Client: What surface does this nanobody cover on its target, a eukaryotic carbohydrate kinase FGGY N-terminal domain-containing protein?

Target: MVGRSSLPDGALFLGLDSSTQSVKATVLSNELIIVASETVNFDSELPHYKTEGGVYRDPTDDGRIYSPTIMWVEALELLLEKLKPKINFSKVVAVSGSGQQHGSVYWKKGGQAVLSSLDPGKSLASQLKDAFSTMDSPIWMDSSTTKQCREIENAVGGALELSKLTGSRAYERFTGPQIRKIYQTAPHIYENTERISLVSSFMASILAGCYASIDETDGAGMNLMDINKRTWSKAVLEVHPLSV

Starting nanobody: QVQLVESGGGVVQPGRSLRLSCAASGSFFIEIIMGWYRQAPGKQRELVASIDVDTGPTNYADSVKGRFTISRDNSKNTMYLQMNSLKPEDTAVYYCYADVFELDSFGDLERHLYWGQGTQVTVSS

This is the structural model for those sequences.
Amino acid sequence: MVGRSSLPDGALFLGLDSSTQSVKATVLSNELIIVASETVNFDSELPHYKTEGGVYRDPTDDGRIYSPTIMWVEALELLLEKLKPKINFSKVVAVSGSGQQHGSVYWKKGGQAVLSSLDPGKSLASQLKDAFSTMDSPIWMDSSTTKQCREIENAVGGALELSKLTGSRAYERFTGPQIRKIYQTAPHIYENTERISLVSSFMASILAGCYASIDETDGAGMNLMDINKRTWSKAVLEVHPLSV
Amino acid sequence: QVQLVESGGGVVQPGRSLRLSCAASGSFFIEIIMGWYRQAPGKQRELVASIDVDTGPTNYADSVKGRFTISRDNSKNTMYLQMNSLKPEDTAVYYCYADVFELDSFGDLERHLYWGQGTQVTVSS
């Protein structure tokens, strides 16, 4: 590669792909060669959550589909533990995710601030267990928000026009109707919510907190170009193994 | 940045009516809830009425049910509070509010509460 004067030798790029069923990491060299790959399947590797296809389905609530937020935290931690013997995390210069979304995370007031003080000696799940206004993260397949979806589709010119929008508008397509339903059916959760992230943004925020904690502790800097900006699509180079 | 401009407050006799208005203007945001809070001297601010701006569900404090009606004119982006059968205990500063989610520079939705400056309603003989 010509013109890479700002990248350290051995630079690595970490791509995350989260789906309803699993989270996958692919680590690329600066020559776009896969140097490590790991997956965590929620049902088989975190069976204590008792999910089916990574979700719960509520037959009594208009096709309500949700995932336990803390399951994603635990899955990310397990994924990083699987990667630990395979790569040098200090060489990771960028993290990216797919543009695909499948769920959203509801941070309670003050909850996201925990990421600035993570203790590497404790599990991520134990440190984040009280950070959310709800542990029941709504999922893209949730059809119970059809009324709210149609209200947003009308605002943006219909379902076809919505599907043509880029990733920065994913919140309007799926999260708006879910917020309205929570306000209408669980107002105490709504009142305690201060911030909402897509799953991909959520995982980037956790990684940023993890790297910031390491950086403070041993004084070594980590050059994760866009993790504090949470700009997923701009951090992916030429290969998209996470889109599968 | 949302701006809320209230109007319609004043001094009225018990049993009379007032209509408060709240005009909202500003940049892009996702509006979820608008409504009215009030604060009497020496008391905490309390919810009076709220409305979901897209679907129209309404919520009223028990003390105003049957007497107050919240509504919205979407064409004018204006919310109204019709206050009938006013009582001396309705005397307060009435604040318009909007509860919104705004897209931040990082792509998350951040919740913001916007408040008007308040309009005085006084019910006395």
């Amino acid at each position: 590669m010509v013109g890479r004067s700002s990248l350290p030798d051995g630079a690595l790029f970490l791509g995350l792909d989260s789906s309803t069923q699993s989270v996958k990491a692919t680590v690329l060299s600066n020559e776009l060669i896969i140097v490590a790959s790991e997956t965590v399947n929620f049902d088989s590797e975190l069976p204590h959550y008792k999910t089916e296809g990574g979700v719960y389905r509520d037959p009594t609530d208009d096709g309500r589909i949700y995932s336990p937020t803390i399951m994603w935290v635990e899955a990310l931690e397990l994924l990083l533990e699987k990667l630990k013997p395979k790569i040098n995390f200090s060489k990771v210069v960028a993290v990216s995710g797919s543009g695909q979304q499948h769920g959203s995370v509801y941070w309670k007031k003050g909850g996201q601030a925990v990421l600035s003080s993570l203790d590497p000696g404790k599990s991520l799940a134990s440190q984040l267990k009280d950070a959310f206004s709800t542990m029941d993260s709504p999922i893209w397949m949730d059809s119970s928000t059809t009324k709210q979806c149609r209200e947003i589709e009308n605002a943006v010119g219909g379902a076809l026009e919505l599907s043509k929008l880029t990733g920065s508008r994913a919140y309007e397509r799926f999260t708006g109707p879910q917020i309205r339903k929570i306000y209408q059916t669980a107002p105490h959760i709504y009142e305690n919510t201060e911030r909402i992230s897509l799953v991909s943004s959520f995982m980037a925020s956790i990684l940023a907190g993890c790297y910031a904690s390491i950086d403070e502790t041993d004084g070594a800097g980590m050059n994760l170009m866009d993790i504090n900006k949470r700009t997923w699509s701009k951090a992916v180079l030429e290969v998209h193994p996470l889109s599968v | 940045q949302v701006q809320l401009v209230e109007s319609g407050g004043g001094v009225v006799q018990p049993g009379r009516s007032l209509r408060l208005s709240c005009a909202a203007s500003g940049s892009f945001f996702i509006e979820i809830i608008m409504g009215w809070y009030r604060q009497a001297p020496g008391k905490q601010r309390e919810l009076v009425a709220s409305i979901d701006v897209d679907t129209g569900p309404t919520n009223y404090a028990d003390s105003v049910k049957g007497r107050f009606t919240i509504s919205r004119d979407n064409s004018k982006n204006t919310m109204y509070l019709q206050m009938n059968s006013l009582k001396p205990e309705d005397t307060a500063v009435y604040y318009c509010y909007a509860d919104v989610f705004e897209l931040d520079s990082f792509g998350d939705l951040e919740r913001h509460l916007y408040w008007g400056q308040g309009t005085q309603v006084t019910v006395s003989s």

Consultant: It covers helices bearing the target's Tyr171, Ile179, Arg180, Tyr183 and Tyr190, plus a strand running from Glu194 to Ser197. Numbering is sequential along each chain, not an antibody scheme. All structures and binding outcomes here are predictions from modelled interfaces, not measurements.

Client: What does Phe101Ala+Leu103Gly do in the binder's CDR3?

Consultant: Phe101 rests against the target's Ile179, Tyr190, Thr193 and Ile196, and Leu103 against Tyr171. Predicted binding is far weaker, and no reliable pose emerges. Losing so much hydrophobic surface probably matters, though the two substitutions can't be separated.

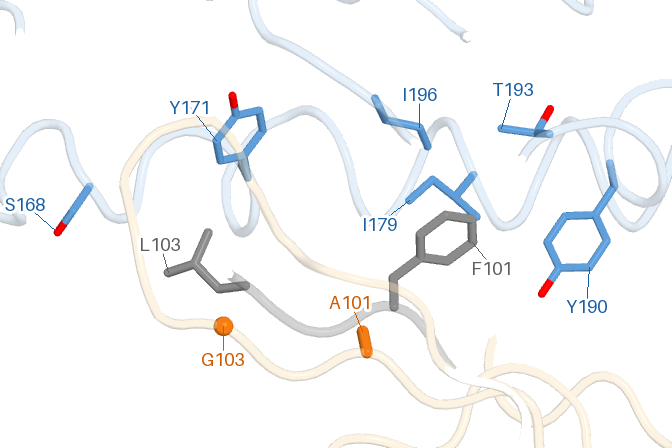
Phe101Ala+Leu103Gly on the earlier pose near Tyr171, Ile179 and Tyr190, with old side chains gray, new ones orange and target residues blue. In every panel, a dashed line is a polar contact in that particular model; the text goes by what most predictions agree on, which may be fewer bonds.

Client: And Ile32Phe+Phe101Trp?

Consultant: Ile32, in CDR1, touches the target's Ile179, Arg180, Tyr183 and Tyr190, sharing part of Phe101's patch. The modelled interface improves, making this the working design. Phe32 keeps those neighbours, while Trp101 adds contact with Arg195 and a hydrogen bond to Tyr190. The larger ring and its NH donor may help, but the gain belongs to the pair.

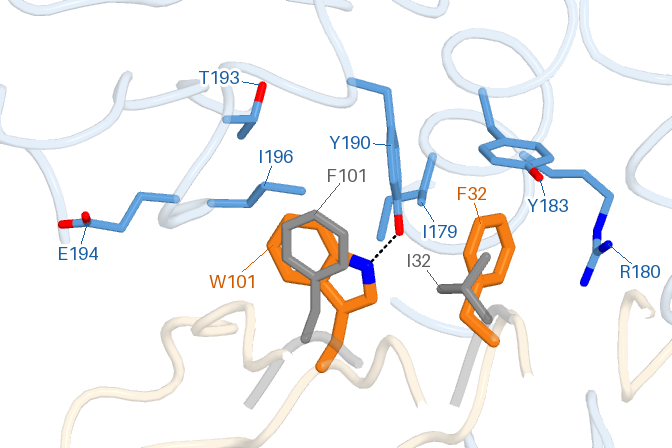
Ile32Phe+Phe101Trp near target Ile179, Tyr183 and Tyr190, with the old binder laid onto the new pose.

Client: How about Asp108Tyr?

Consultant: This CDR3 aspartate forms a salt bridge with the target's Arg195 and hydrogen bonds with Ser197 and Ser201. The mutant is a much poorer predicted binder. Tyr108 finds hydrogen bonds to Ser205 and the Ser201 backbone, but the salt bridge goes and the pose moves. A compact acid seems to suit this polar site better.

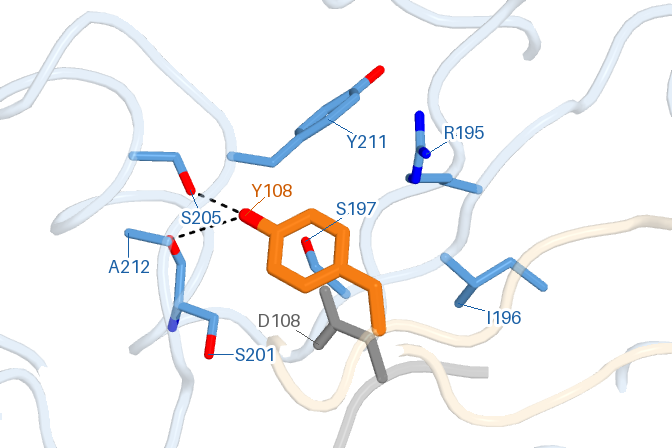
Asp108Tyr beside target Arg195, Ser197, Ser201 and Ser205.

Client: What happens with Gly107Leu+Arg111Ile?

Consultant: Gly107's backbone hydrogen-bonds to the target's Tyr171. Arg111 forms a salt bridge with Glu191, hydrogen-bonds to the Tyr190 and Glu191 backbones, and pairs main chains with Glu194. The predicted effect is strongly negative, with no trustworthy pose. Isoleucine cannot replace arginine's polar side-chain bonds, and leucine may strain the loop; either could be responsible.

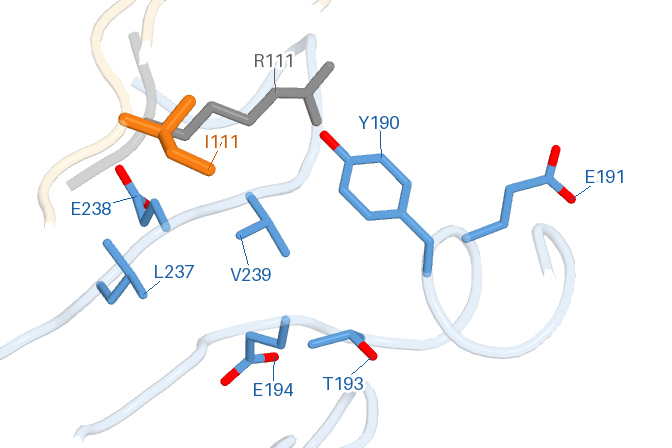
Arg111Ile near target Tyr190, Glu191 and Glu194.

Client: What about Ile30Val?

Consultant: Ile30, in CDR1, has no consistent target contact. Predicted binding is essentially unchanged, so the working design keeps isoleucine. The pose moves, but Val30 finds no steady partner either, which probably explains why trimming it matters little.

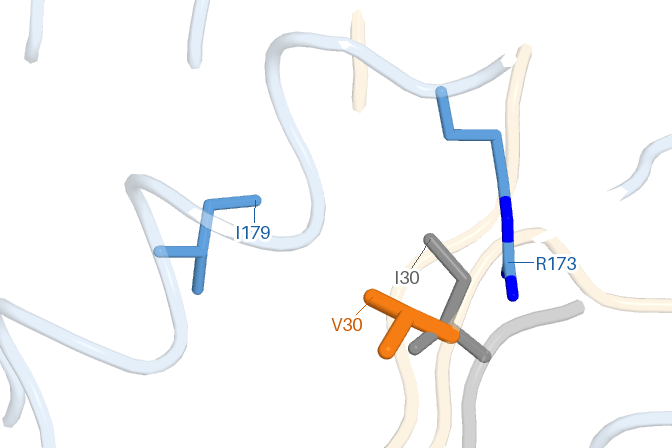
Ile30Val with target Arg173 and Ile179, the old binder laid onto the new pose.

Client: And Phe32Trp+Asp54Met+Trp101Gln?

Consultant: Phe32 and Trp101 both lie against the target's Ile179 and Tyr190, while Asp54, in CDR2, forms a salt bridge with Arg180. The modelled interaction gets much weaker. In a shifted pose, Trp32 has no steady contact, Met54 touches Ile152, Ala155 and Arg180, and Gln101 retains only the Tyr190 hydrogen bond. That bond apparently cannot make up for the lost packing, though no single substitution can be blamed.

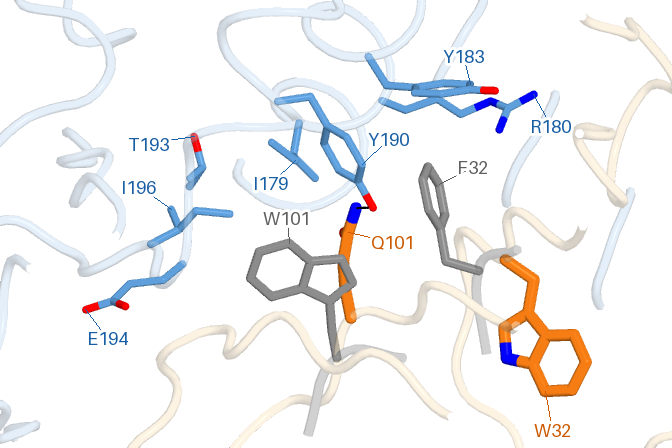
Phe32Trp and Trp101Gln near target Ile179, Tyr183 and Tyr190.

Client: How does Phe28Tyr+Asp54Ala+Leu103Ile fare?

Consultant: Phe28 has no steady partner, Asp54 pairs with the target's Arg180, and Leu103 touches Tyr171. This is a better predicted binder, and all three substitutions enter the working design. Tyr28 still lacks a steady contact, Ile103 keeps Tyr171, and Ala54 trades the salt bridge for packing on Glu151. The binder's Phe29 also reaches Gly176. Removing an acid near Glu151 may help, but this mutant doesn't isolate that effect.

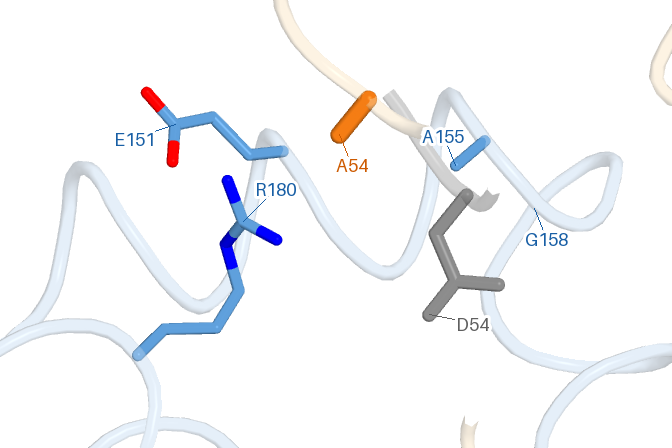
Asp54Ala with target Glu151, Ala155 and Arg180.

Client: What does Arg111Leu do?

Consultant: Arg111 still holds the target's Glu191 and the neighbouring backbone. The modelled interface deteriorates sharply. Leu111 only grazes Tyr190, Thr193 and Glu194, the pose moves, and the binder's Phe29 leaves Thr166, Tyr171 and Gly176. Arginine's charge and hydrogen bonds therefore appear to position more than its own loop.

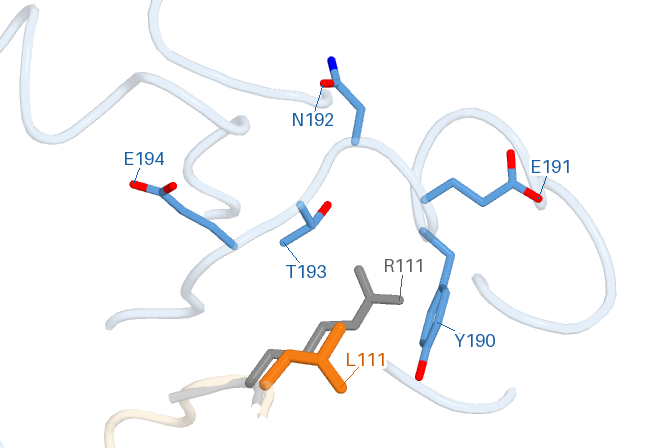
Arg111Leu beside target Tyr190, Glu191 and Glu194.

Client: And Ala54Asp+Thr55Gly?

Consultant: Both binder residues sit against the target's Glu151. Predicted binding is weaker. Asp54 regains the Arg180 salt bridge but brings negative charge close to Glu151, and Gly55 makes no steady contact. Repulsion, lost packing or both could explain it.

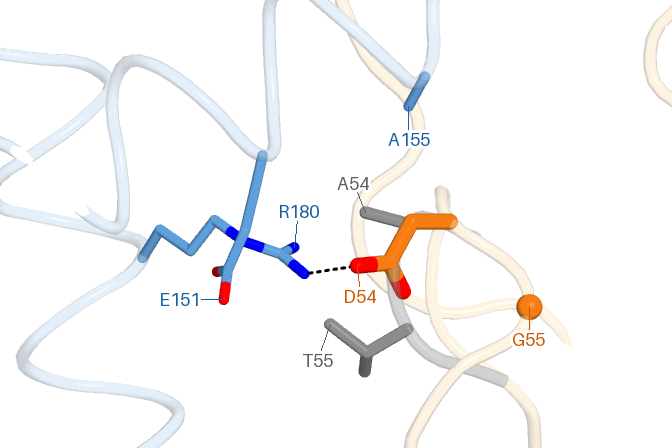
Ala54Asp+Thr55Gly near target Glu151, Ala155 and Arg180.

Client: How about Phe32Met+Arg111Gly?

Consultant: Phe32 contacts the target's Ile179, Arg180 and Tyr190, and Arg111 binds around Glu191. The modelled interaction gets far weaker. Met32 swaps Ile179 for Tyr183, while Gly111 keeps just the main-chain bond to Glu194. The pose moves and Phe29 loses its contacts, as with Arg111Leu, so I suspect the missing arginine, without clearing methionine.

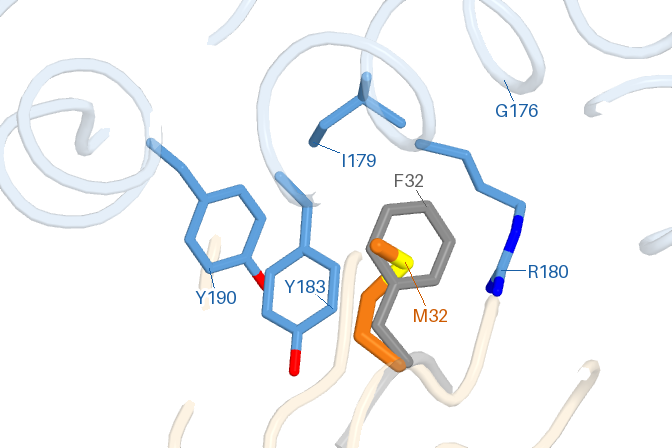
Phe32Met with target Ile179, Arg180, Tyr183 and Tyr190.

Client: What about Ala54Glu?

Consultant: Ala54 nestles against the target's Glu151. The predicted effect is negative. Glu54 touches Ala155 and forms a salt bridge with Arg180, but the Glu151 packing goes, as does the binder's Leu109 contact with Thr175. With the binder's Asp52 already paired to Arg180, another acid may offer too little to offset those losses.

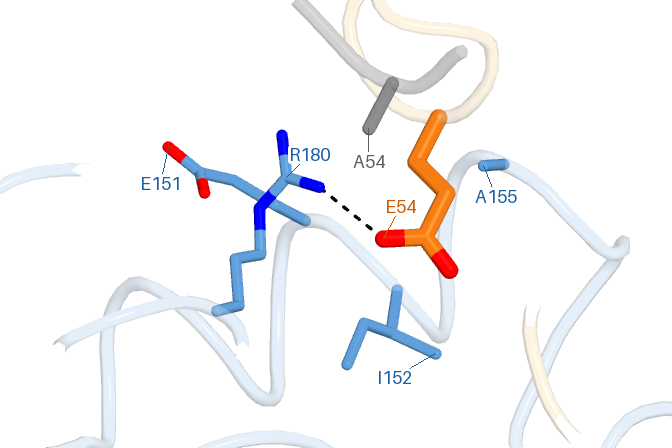
Ala54Glu near target Glu151, Ala155 and Arg180.

Client: And Phe32Ile?

Consultant: Phe32 lies on the target's Ile179, Arg180 and Tyr190. With the starting residue restored, the modelled interface improves, and the working design adopts it. Ile32 packs against Ile179, Tyr183 and Tyr190. Elsewhere, the binder's Phe29 gains Glu172, Ile30 gains Arg180 and Trp101 gains Glu194. The smaller side chain may let CDR1 settle more snugly. This also hints that Trp101 drove their earlier joint gain, although the background has since changed.

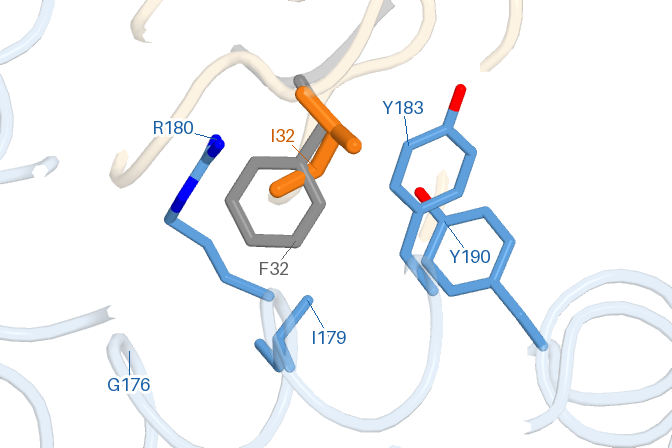
Phe32Ile among target Ile179, Arg180, Tyr183 and Tyr190.

Client: What happens with Asp99Leu?

Consultant: Asp99, in CDR3, touches and hydrogen-bonds to the target's Tyr190, close to the similarly charged Glu191. Predicted binding is much weaker. Leu99 still touches Tyr190 but cannot form that bond, and the binder's Arg111 stops packing on Glu194. The hydrogen bond seems worth more than relief from charge repulsion.

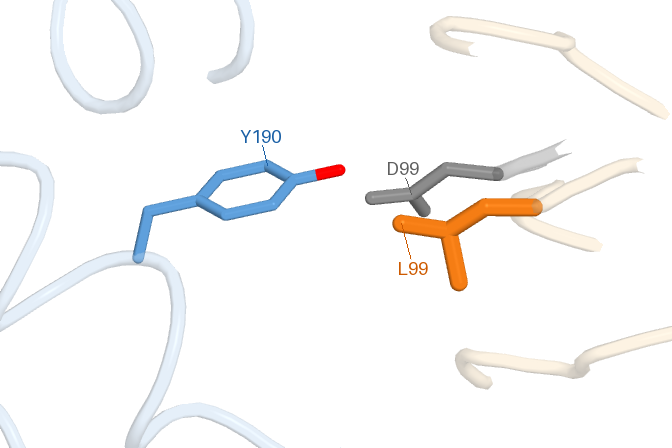
Asp99Leu beside target Tyr190.

Client: How does Ala54Tyr+Trp101Met+Leu109Tyr fare?

Consultant: Ala54 touches the target's Glu151, and Trp101 spans Ile179, Tyr190 and Thr193 through Ile196. Leu109 rests on Tyr171 and Thr175, pairing main chains with Ile196. The mutant is a far poorer predicted binder. Tyr54 reaches Ile152, Ala155 and Arg180, and Tyr109 adds packing on Ile196, but Met101 touches only Tyr190 and Ile196, without the hydrogen bond. The pose shifts and Phe29 loses most of its contacts. Lost tryptophan packing and added bulk are both plausible causes.

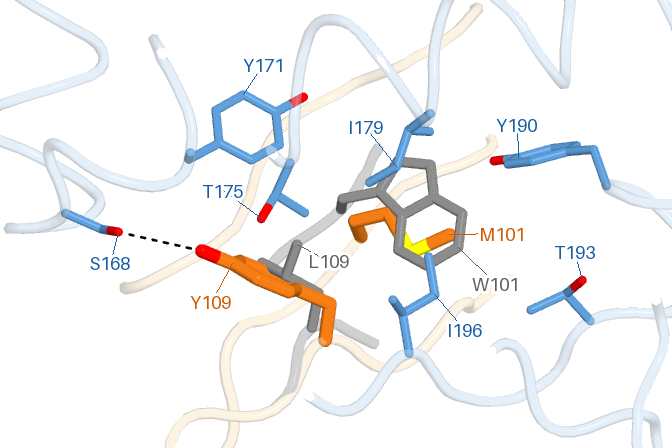
Trp101Met and Leu109Tyr near target Tyr171, Thr175, Tyr190 and Ile196.

Client: Which design comes out best overall?

Consultant: The working design, carrying Phe28Tyr+Asp54Ala+Phe101Trp+Leu103Ile, with position 32 back to isoleucine. Its predicted binding is far stronger than the starting nanobody's, and its interface is modelled with confidence.

Final nanobody: QVQLVESGGGVVQPGRSLRLSCAASGSYFIEIIMGWYRQAPGKQRELVASIDVATGPTNYADSVKGRFTISRDNSKNTMYLQMNSLKPEDTAVYYCYADVWEIDSFGDLERHLYWGQGTQVTVSS

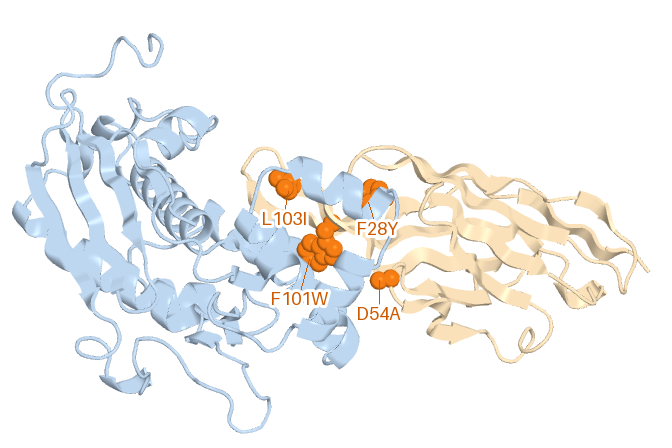
The final complex, with the target pale blue, the binder pale orange and side chains that differ from the start as orange spheres.

Client: So what does this target want from a binder?

Consultant: The predictions favor hydrophobic packing bordered by specific polar bonds. Around the target's Ile179 and Tyr190, that means a large aromatic at binder position 101, with tryptophan in the best design, and isoleucine over phenylalanine at 32. Phe29, Ile103 and Leu109 cover the target's Tyr171.

The clearest polar preferences are Arg111 for the target's Glu191 and nearby backbone, Asp108 for Arg195 and the serines, and Asp99 for Tyr190. Position 54 does best small and neutral beside Glu151, leaving Asp52, never varied here, to pair with Arg180.

The predictions argue against hydrophobic replacements at 99, 108 or 111, and against acids at 54, even when they add a salt bridge. Shrinking 101 or putting bulk at 54 also looks unfavorable, though that evidence comes only from combined substitutions.